# Nanobody substitutions at a helical site on a PemK/MazF toxin

A methionine, set among leucines and histidines on a helix near the C terminus, lay at the centre of the site examined on this bacterial PemK/MazF family toxin, part of a type II toxin-antitoxin system. All structures and effects on binding described here came from computation rather than experiment.

Target sequence: MYNEIFWAYVNFTNRSDGKRRPVLVIRQTETNYVVYRITTKYDNKSDWIKNKYLKISDWKQAGLQRLYWIDTIRPYNLPIVSTSLNYIGRLSDHDLHELMLIITKQS

Starting nanobody sequence: QLQLVESGGGLVQAGGSLRLSCTASGSAFAMGWFRQGPGKEREFVASIIVSGGRTYYVDSVKGRFTISRDNAKNTLYLQMNSLKSEDTAVYYCAAWRVRRGHLSTHWGKGTRVTVSS

A model of the two together, with the target as the first chain:
């Protein structure tokens, strides 16, 4: 779970395909998935923010269709009752190691 | 609570060797070593992914340090050879685990290594 990537669908009243986001699920509570967001929006961020983004270098191995970053600045709660998760894959050992280093610097 | 207990630090002459040990009271998916030199920030030294045994090293220690783990004893080792004065630091055992649904880094108290000229 801590290294596994999913498509997250947050159900809104009128749009599902425009709400699909890849996420890294780091834990599950009784009511929420706790996730880091995975995004392509990197280049316009400050250097401070970029230092908290993990490049998923091995995105093909992880099951992604292009290069993404993990936003480790803060986790998000996604309500289980309104969130569907579809498995994509898992981080490579290299990318997991780099995630471990980023998390360690923030603690 | 996960307990990490380091040992094996000490005073050694440059060119010498030391072996650090860290015994863990519970499971982790990865373990490693960090060090903090005088007036410096704690820096990564080496890590091992418990499943499969994949290892990583900071460039300054490659070829000199070897990280390993004894699964039966739940013990992490750092074999440090060809020690230099710049290796002087407190060495901290680290473990990465998911507990209570939380990805976190756990630390030992550290063991001091002093490399004299």
């Amino acid at each position: 779970m801590y290294n596994e990537i999913f498509w997250a669908y947050v159900n809104f009243t009128n749009r599902s395909d425009g709400k699909r986001r890849p996420v890294l699920v780091i834990r599950q509570t009784e009511t929420n998935y706790v996730v880091y967001r995975i995004t392509t929006k990197y280049d316009n961020k400050s250097d401070w923010i970029k230092n908290k983004y993990l490049k998923i270098s091995d995105w093909k191995q992880a099951g992604l269709q292009r290069l993404y970053w993990i936003d480790t600045i803060r986790p998000y709660n996604l309500p289980i009752v309104s969130t569907s998760l579809n498995y994509i894959g898992r981080l490579s050992d290299h990318d997991l190691h780099e995630l471990m280093l980023i998390i360690t610097k923030q603690s | 609570q996960l307990q990490l207990v380091e040992s094996g630090g000490g005073l050694v002459q440059a060119g010498g060797s030391l072996r650090l040990s860290c015994t863990a009271s519970g499971s982790a998916f990865a373990m490693g070593w960090f060090r903090q030199g005088p007036g410096k920030e704690r820096e990564f030294v080496a890590s091992i992914i418990v499943s499969g045994g994949r290892t990583y090293y900071v460039d300054s220690v490659k070829g000199r340090f070897t990280i390993s783990r004894d699964n039966a004893k739940n013990t992490l080792y750092l074999q440090m050879n060809s020690l230099k004065s710049e290796d002087t630091a407190v060495y901290y055992c680290a473990a990465w685990r998911v507990r209570r649904g939380h990805l976190s880094t756990h630390w030992g108290k550290g063991t001091r290594v002093t490399v004299s000229s």

Residues were numbered sequentially along each chain, not by an antibody scheme. Initially, the nanobody's Phe29, Ala30, Ile49 and Trp96 surrounded that methionine, target Met100. Each step made one substitution in the template, meaning the best design up to that point.

## Step 1: Threonine in place of Tyr56

Threonine in place of the binder's Tyr56 left predicted affinity about the same, and the template was kept. Tyrosine had packed against target His94 and His97 and hydrogen-bonded to the backbone of Asp93 and His94. Threonine retained only the His97 contact. Gains elsewhere may have compensated: binder Arg54 formed a salt bridge with target Asp93, and binder Leu103 met target Ile26.

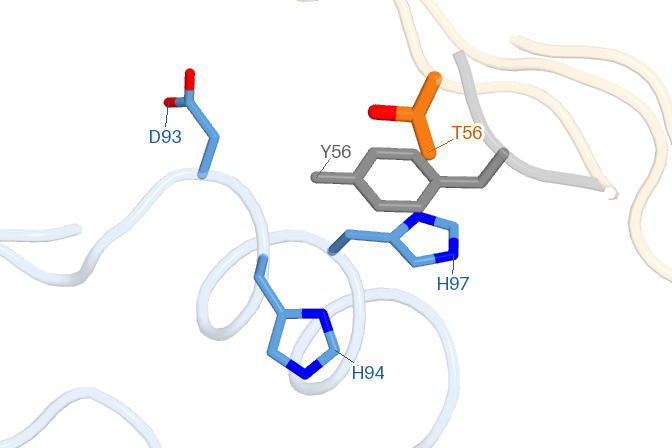
Threonine (orange) in place of Tyr56 (gray), with target Asp93, His94 and His97 in blue. Here and below, any dashes link polar atoms that lie close in one sampled model; the text follows the consensus of the predictions, so the two can differ.

## Step 2: Glutamine in place of Arg54

Glutamine in place of binder Arg54 made little difference to expected affinity and was not retained. Arginine had only grazed target Asp93, and glutamine found no lasting partner. The pose shifted, exchanging some contacts for others, with binder Phe29 moving from target Tyr2 to Asp93.

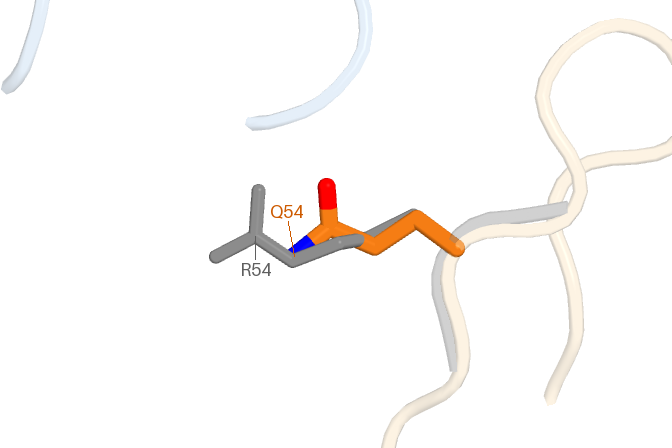
Glutamine in place of Arg54, with the earlier binder superimposed on the new pose.

## Step 3: Isoleucine in place of Trp96

With isoleucine in place of binder Trp96, predicted affinity was far lower. Tryptophan had rested against target Met100 and hydrogen-bonded to its backbone and to Thr104. The variant could not be placed reliably on the target, perhaps because a short, branched side chain could not reach the helix as a ring did.

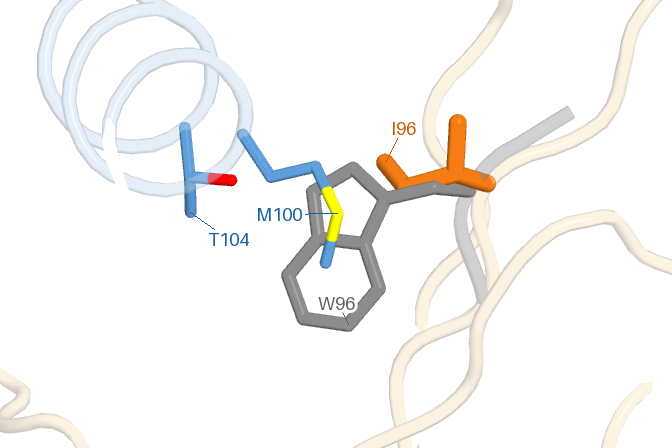
Isoleucine in place of Trp96, overlaid on the template's pose beside target Met100 and Thr104.

## Step 4: Phenylalanine in place of Trp96

Phenylalanine in place of binder Trp96 was expected to enhance affinity greatly, and this variant became the template. It gave up both hydrogen bonds but packed against target Leu99, Met100 and Ile103, while binder Ile49 gained contacts with target Asp93, Leu96 and His97. The smaller, wholly nonpolar ring probably fitted this hydrophobic face of the helix more closely.

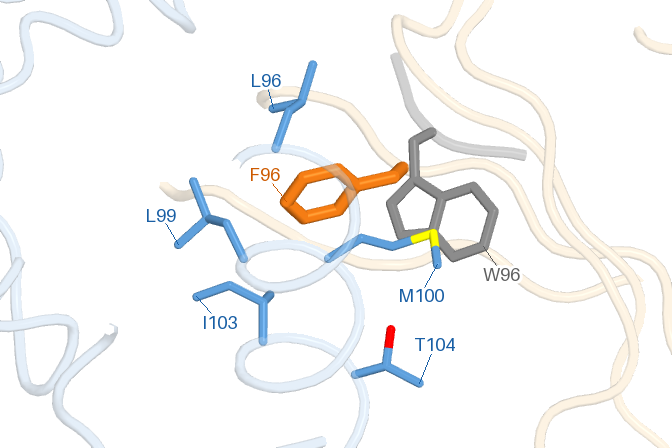
Phenylalanine in place of Trp96, among target Leu96, Leu99, Met100, Ile103 and Thr104.

## Step 5: Tyrosine in place of Phe96

Predicted affinity was much lower with tyrosine in place of binder Phe96, and no dependable pose emerged. The only addition was a hydroxyl, which may have lacked room or a hydrogen-bond partner among target Leu99, Met100 and Ile103.

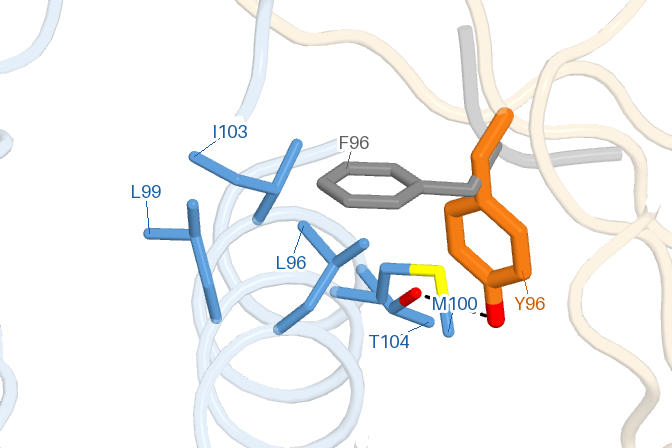
Tyrosine in place of Phe96, near target Leu99, Met100 and Ile103.

## Step 6: Tryptophan in place of Gly101

Tryptophan in place of binder Gly101 left predicted affinity essentially unchanged, so glycine stayed. Where glycine had skimmed target Ile26, Arg27, Val34 and Pro75, tryptophan lay against Val34 and Asn77. However, binder Ile49 lost target His97, and binder Val98 traded target Ile26 for Tyr2, possibly offsetting the added packing.

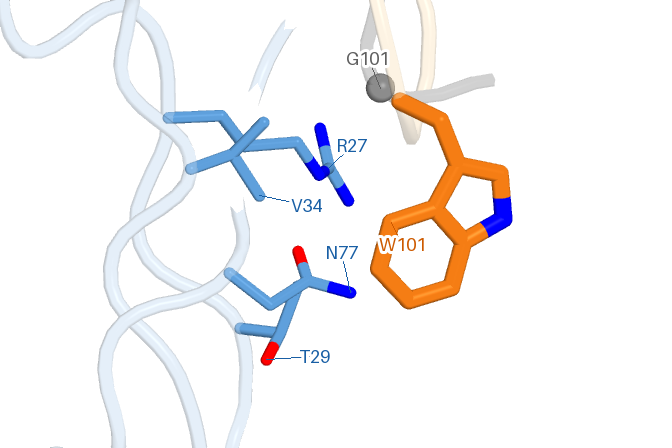
Tryptophan in place of Gly101, with target Arg27, Thr29, Val34 and Asn77.

## Step 7: Serine in place of Thr105

Serine in place of binder Thr105 was expected to reduce affinity sharply. Threonine had both packed against and hydrogen-bonded to target Thr104, whereas serine bonded to target Ser107 instead. Threonine's methyl group may have supplied packing while orienting the hydroxyl. New contacts from binder Phe34, Phe44 and Phe96 apparently did not make up the loss.

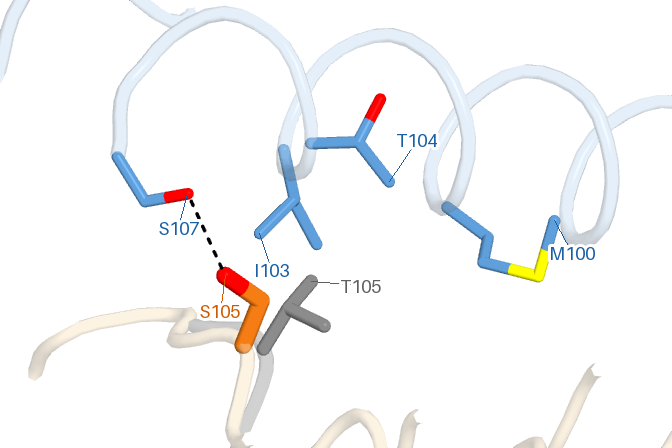
Serine in place of Thr105, with target Met100, Ile103, Thr104 and Ser107.

## Step 8: Histidine in place of Tyr56

Histidine in place of binder Tyr56 gave a far lower predicted affinity. The smaller ring still touched target His97 but lost the packing and backbone hydrogen bond at His94, suggesting insufficient reach. Other contacts also disappeared, including the hydrogen bond from binder Thr105 to target Thr104.

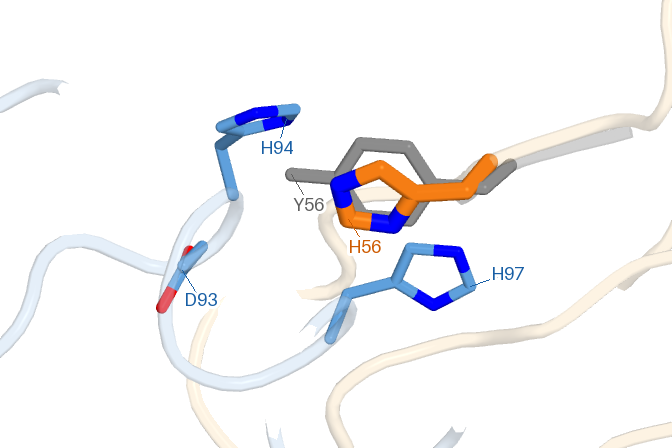
Histidine in place of Tyr56, beside target Asp93, His94 and His97.

## Step 9: Asparagine in place of Tyr56

With asparagine in place of binder Tyr56, expected affinity fell steeply, and the binding pose was uncertain. An amide can form hydrogen bonds, but this one was probably too short to span target His94 and His97 as tyrosine had.

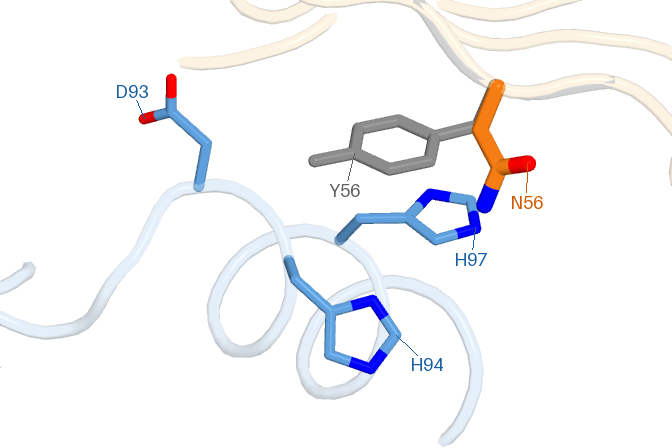
Asparagine in place of Tyr56, overlaid on the template's pose with target Asp93, His94 and His97.

## Step 10: Threonine in place of Ser104

Threonine in place of binder Ser104 was expected to reduce affinity greatly. Both side chains only brushed target Ile103, and the one contact lost lay elsewhere, between binder Ile49 and target His97. The contacts did not explain so large an effect.

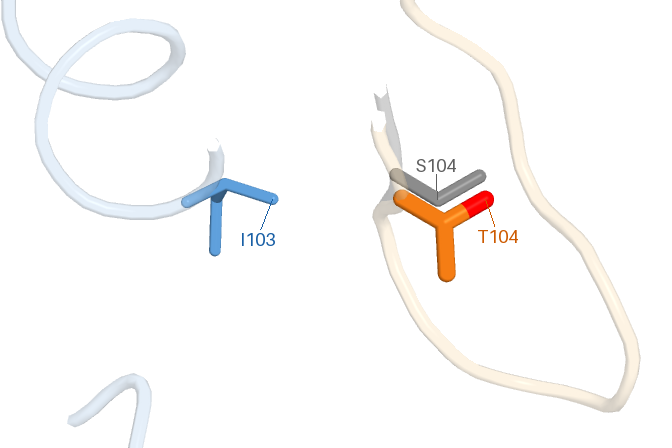
Threonine in place of binder Ser104, next to target Ile103.

## Step 11: Histidine in place of Ile49

Predicted affinity was far lower with histidine in place of binder Ile49. Isoleucine had nestled against target Asp93, Leu96 and His97, whereas the variant yielded no trustworthy pose. A flat, polar ring may have been ill suited to a space filled by a branched hydrocarbon.

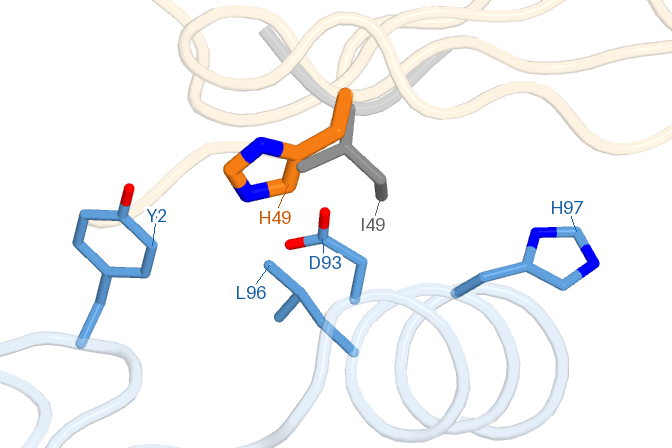
Histidine in place of Ile49, overlaid on the template's pose with target Tyr2, Asp93, Leu96 and His97.

## Step 12: Alanine in place of Arg99

With alanine in place of binder Arg99, predicted affinity was higher, and the substitution joined Phe96 in the template. Neither residue touched the target consistently, so direct contacts offered no explanation.

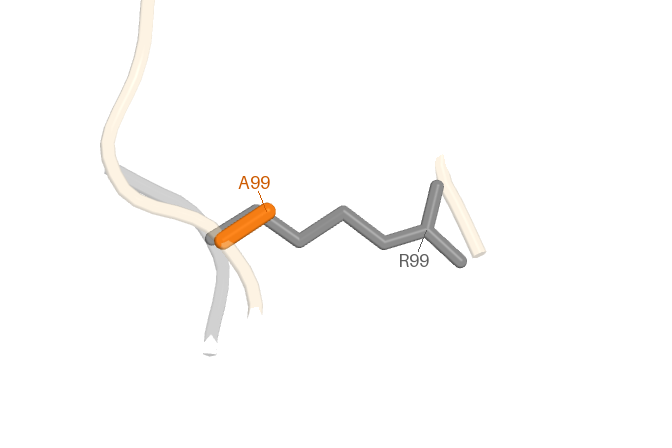
Alanine in place of Arg99, with no target residue near enough to be shown.

## Step 13: Leucine in place of Tyr56

Leucine in place of binder Tyr56 was expected to reduce affinity severely. In this template, tyrosine lay against target Asp93, His94 and His97 and hydrogen-bonded to the His94 backbone. The leucine variant could not be positioned with confidence, suggesting that hydrophobic bulk alone did not suit this polar patch.

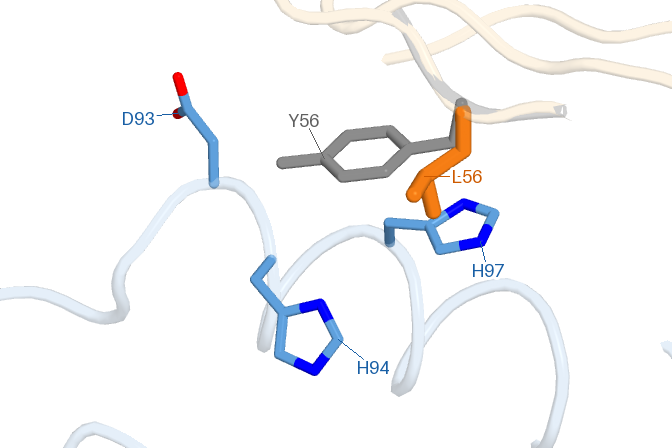
Leucine in place of Tyr56, overlaid on the template's pose with target Asp93, His94 and His97.

## Step 14: Histidine in place of Tyr56, alongside Ala99

In the template carrying Ala99, histidine in place of binder Tyr56 again gave a much lower predicted affinity. It kept contact with target Asp93 and His97 but, as before, lost His94, while binder Ile49 parted from target His97.

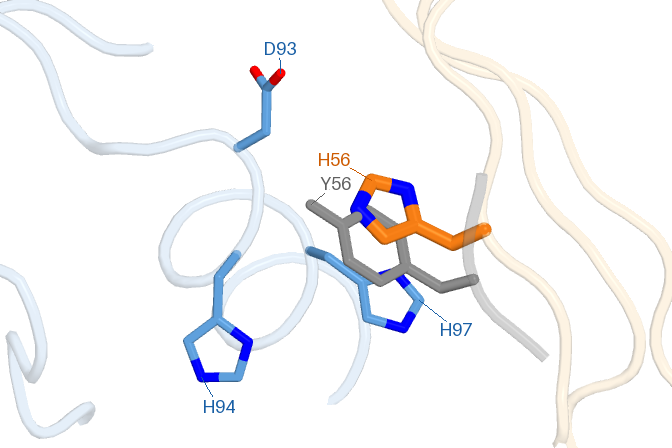
Histidine in place of Tyr56, with target Asp93, His94 and His97.

## Step 15: Serine in place of Tyr56

Serine in place of binder Tyr56 lowered expected affinity by a wide margin and left the pose unresolved. Serine retained a hydroxyl, but without the ring it probably could neither reach the target's His94 backbone nor supply much packing.

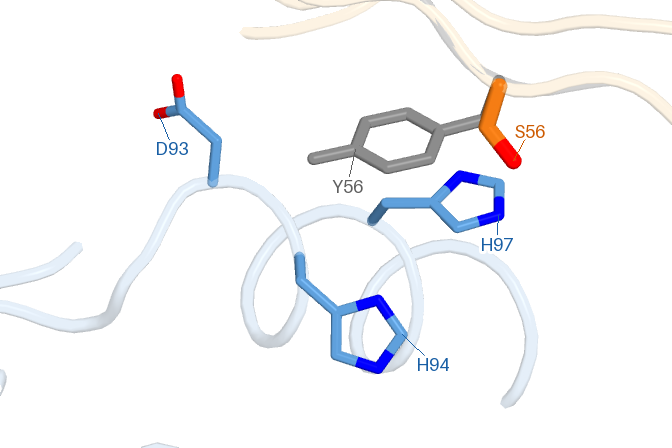
Serine in place of Tyr56, overlaid on the template's pose with target Asp93, His94 and His97.

## Step 16: Tryptophan in place of Phe96

Tryptophan in place of binder Phe96 was expected to reduce affinity. The hydrogen bonds to the target's Met100 backbone and Thr104 returned, but packing against Leu99 and Ile103 was lost. Binder Phe29 and Ala30 gained contacts while Ile49 and Tyr56 lost some. As in step 4, nonpolar fit appeared to count for more than the two hydrogen bonds.

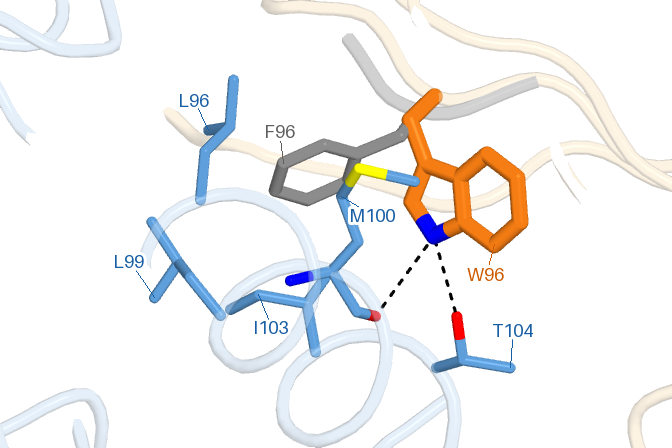
Tryptophan in place of Phe96, among target Leu96, Leu99, Met100, Ile103 and Thr104.

## Step 17: Serine in place of Gly52

Serine in place of binder Gly52 raised predicted affinity and was carried into the template. Glycine had made no stable contact, whereas serine hydrogen-bonded to target Asp93. A small hydrogen-bond donor probably suited this acidic residue at the start of the helix.

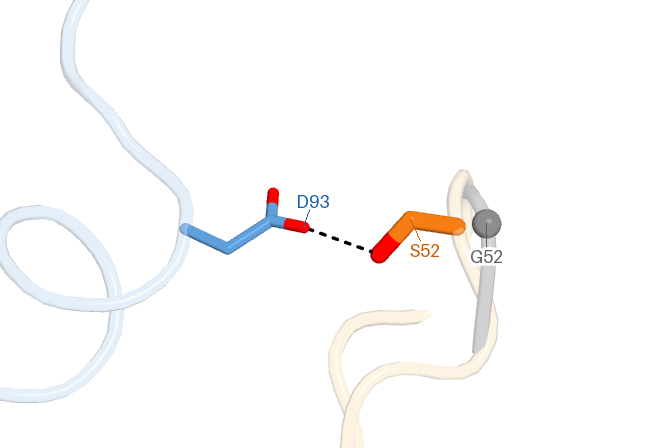
Serine in place of Gly52, beside target Asp93.

## Step 18: Arginine in place of Tyr56

Predicted affinity was lower with arginine in place of binder Tyr56. Arginine packed against target His97 and formed a salt bridge with Glu98, but gave up the contacts with Asp93 and His94. The new charge pair seemed to repay only part of that loss.

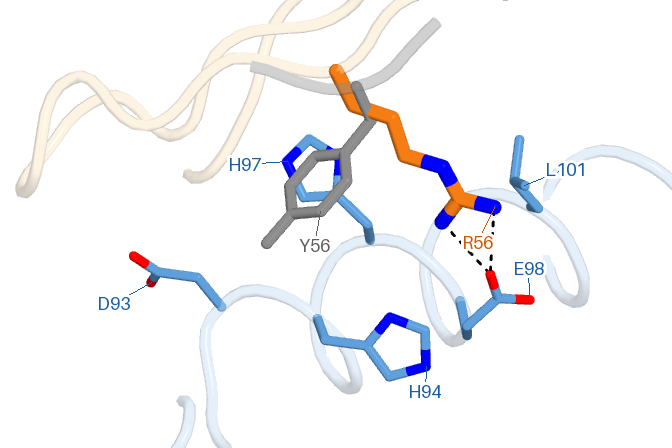
Arginine in place of Tyr56, with target Asp93, His94, His97, Glu98 and Leu101.

## The final design and the target's preferences

The best design carried phenylalanine in place of Trp96, alanine in place of Arg99 and serine in place of Gly52. Its interface was modelled with confidence, and its predicted affinity was far higher than that of the starting nanobody.

Final sequence: QLQLVESGGGLVQAGGSLRLSCTASGSAFAMGWFRQGPGKEREFVASIIVSSGRTYYVDSVKGRFTISRDNAKNTLYLQMNSLKSEDTAVYYCAAFRVARGHLSTHWGKGTRVTVSS

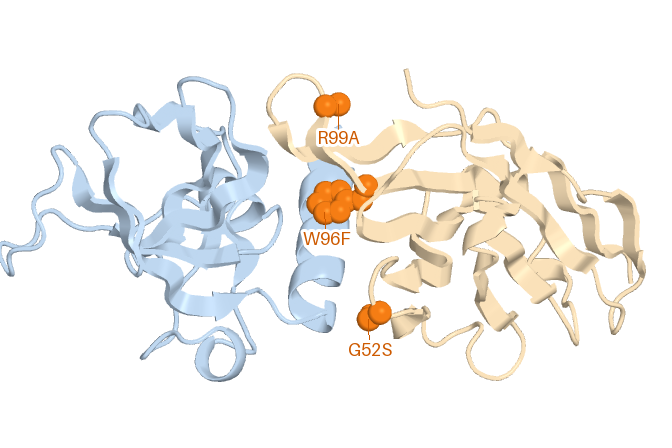
The final complex, with the target in pale blue, the binder in pale orange and the side chains that differ from the start as orange spheres.

The predictions favored a binder that followed the target helix, with nonpolar packing in the middle and hydrogen bonds toward both ends. At binder position 96, phenylalanine suited target Leu99, Met100 and Ile103 better than the larger, more polar or branched alternatives. Binder Leu103 extended this packing to target Ile26 and Tyr36, although it was never varied.

Near the start of the helix, around target Asp93 to His97, the models preferred an aliphatic isoleucine at binder position 49, a small donor at 52 and tyrosine at 56, which combined ring packing with a backbone hydrogen bond. Only threonine matched that tyrosine, and it was tried only alongside Trp96. At the far end, binder Thr105 offered target Thr104 both packing and a hydrogen bond.

The predictions argued against histidine at binder position 49, against replacing Tyr56 once Phe96 was present, and against treating similar side chains as interchangeable. A single hydroxyl added at binder position 96, or a methyl added at 104 or removed at 105, was enough to lower predicted affinity greatly.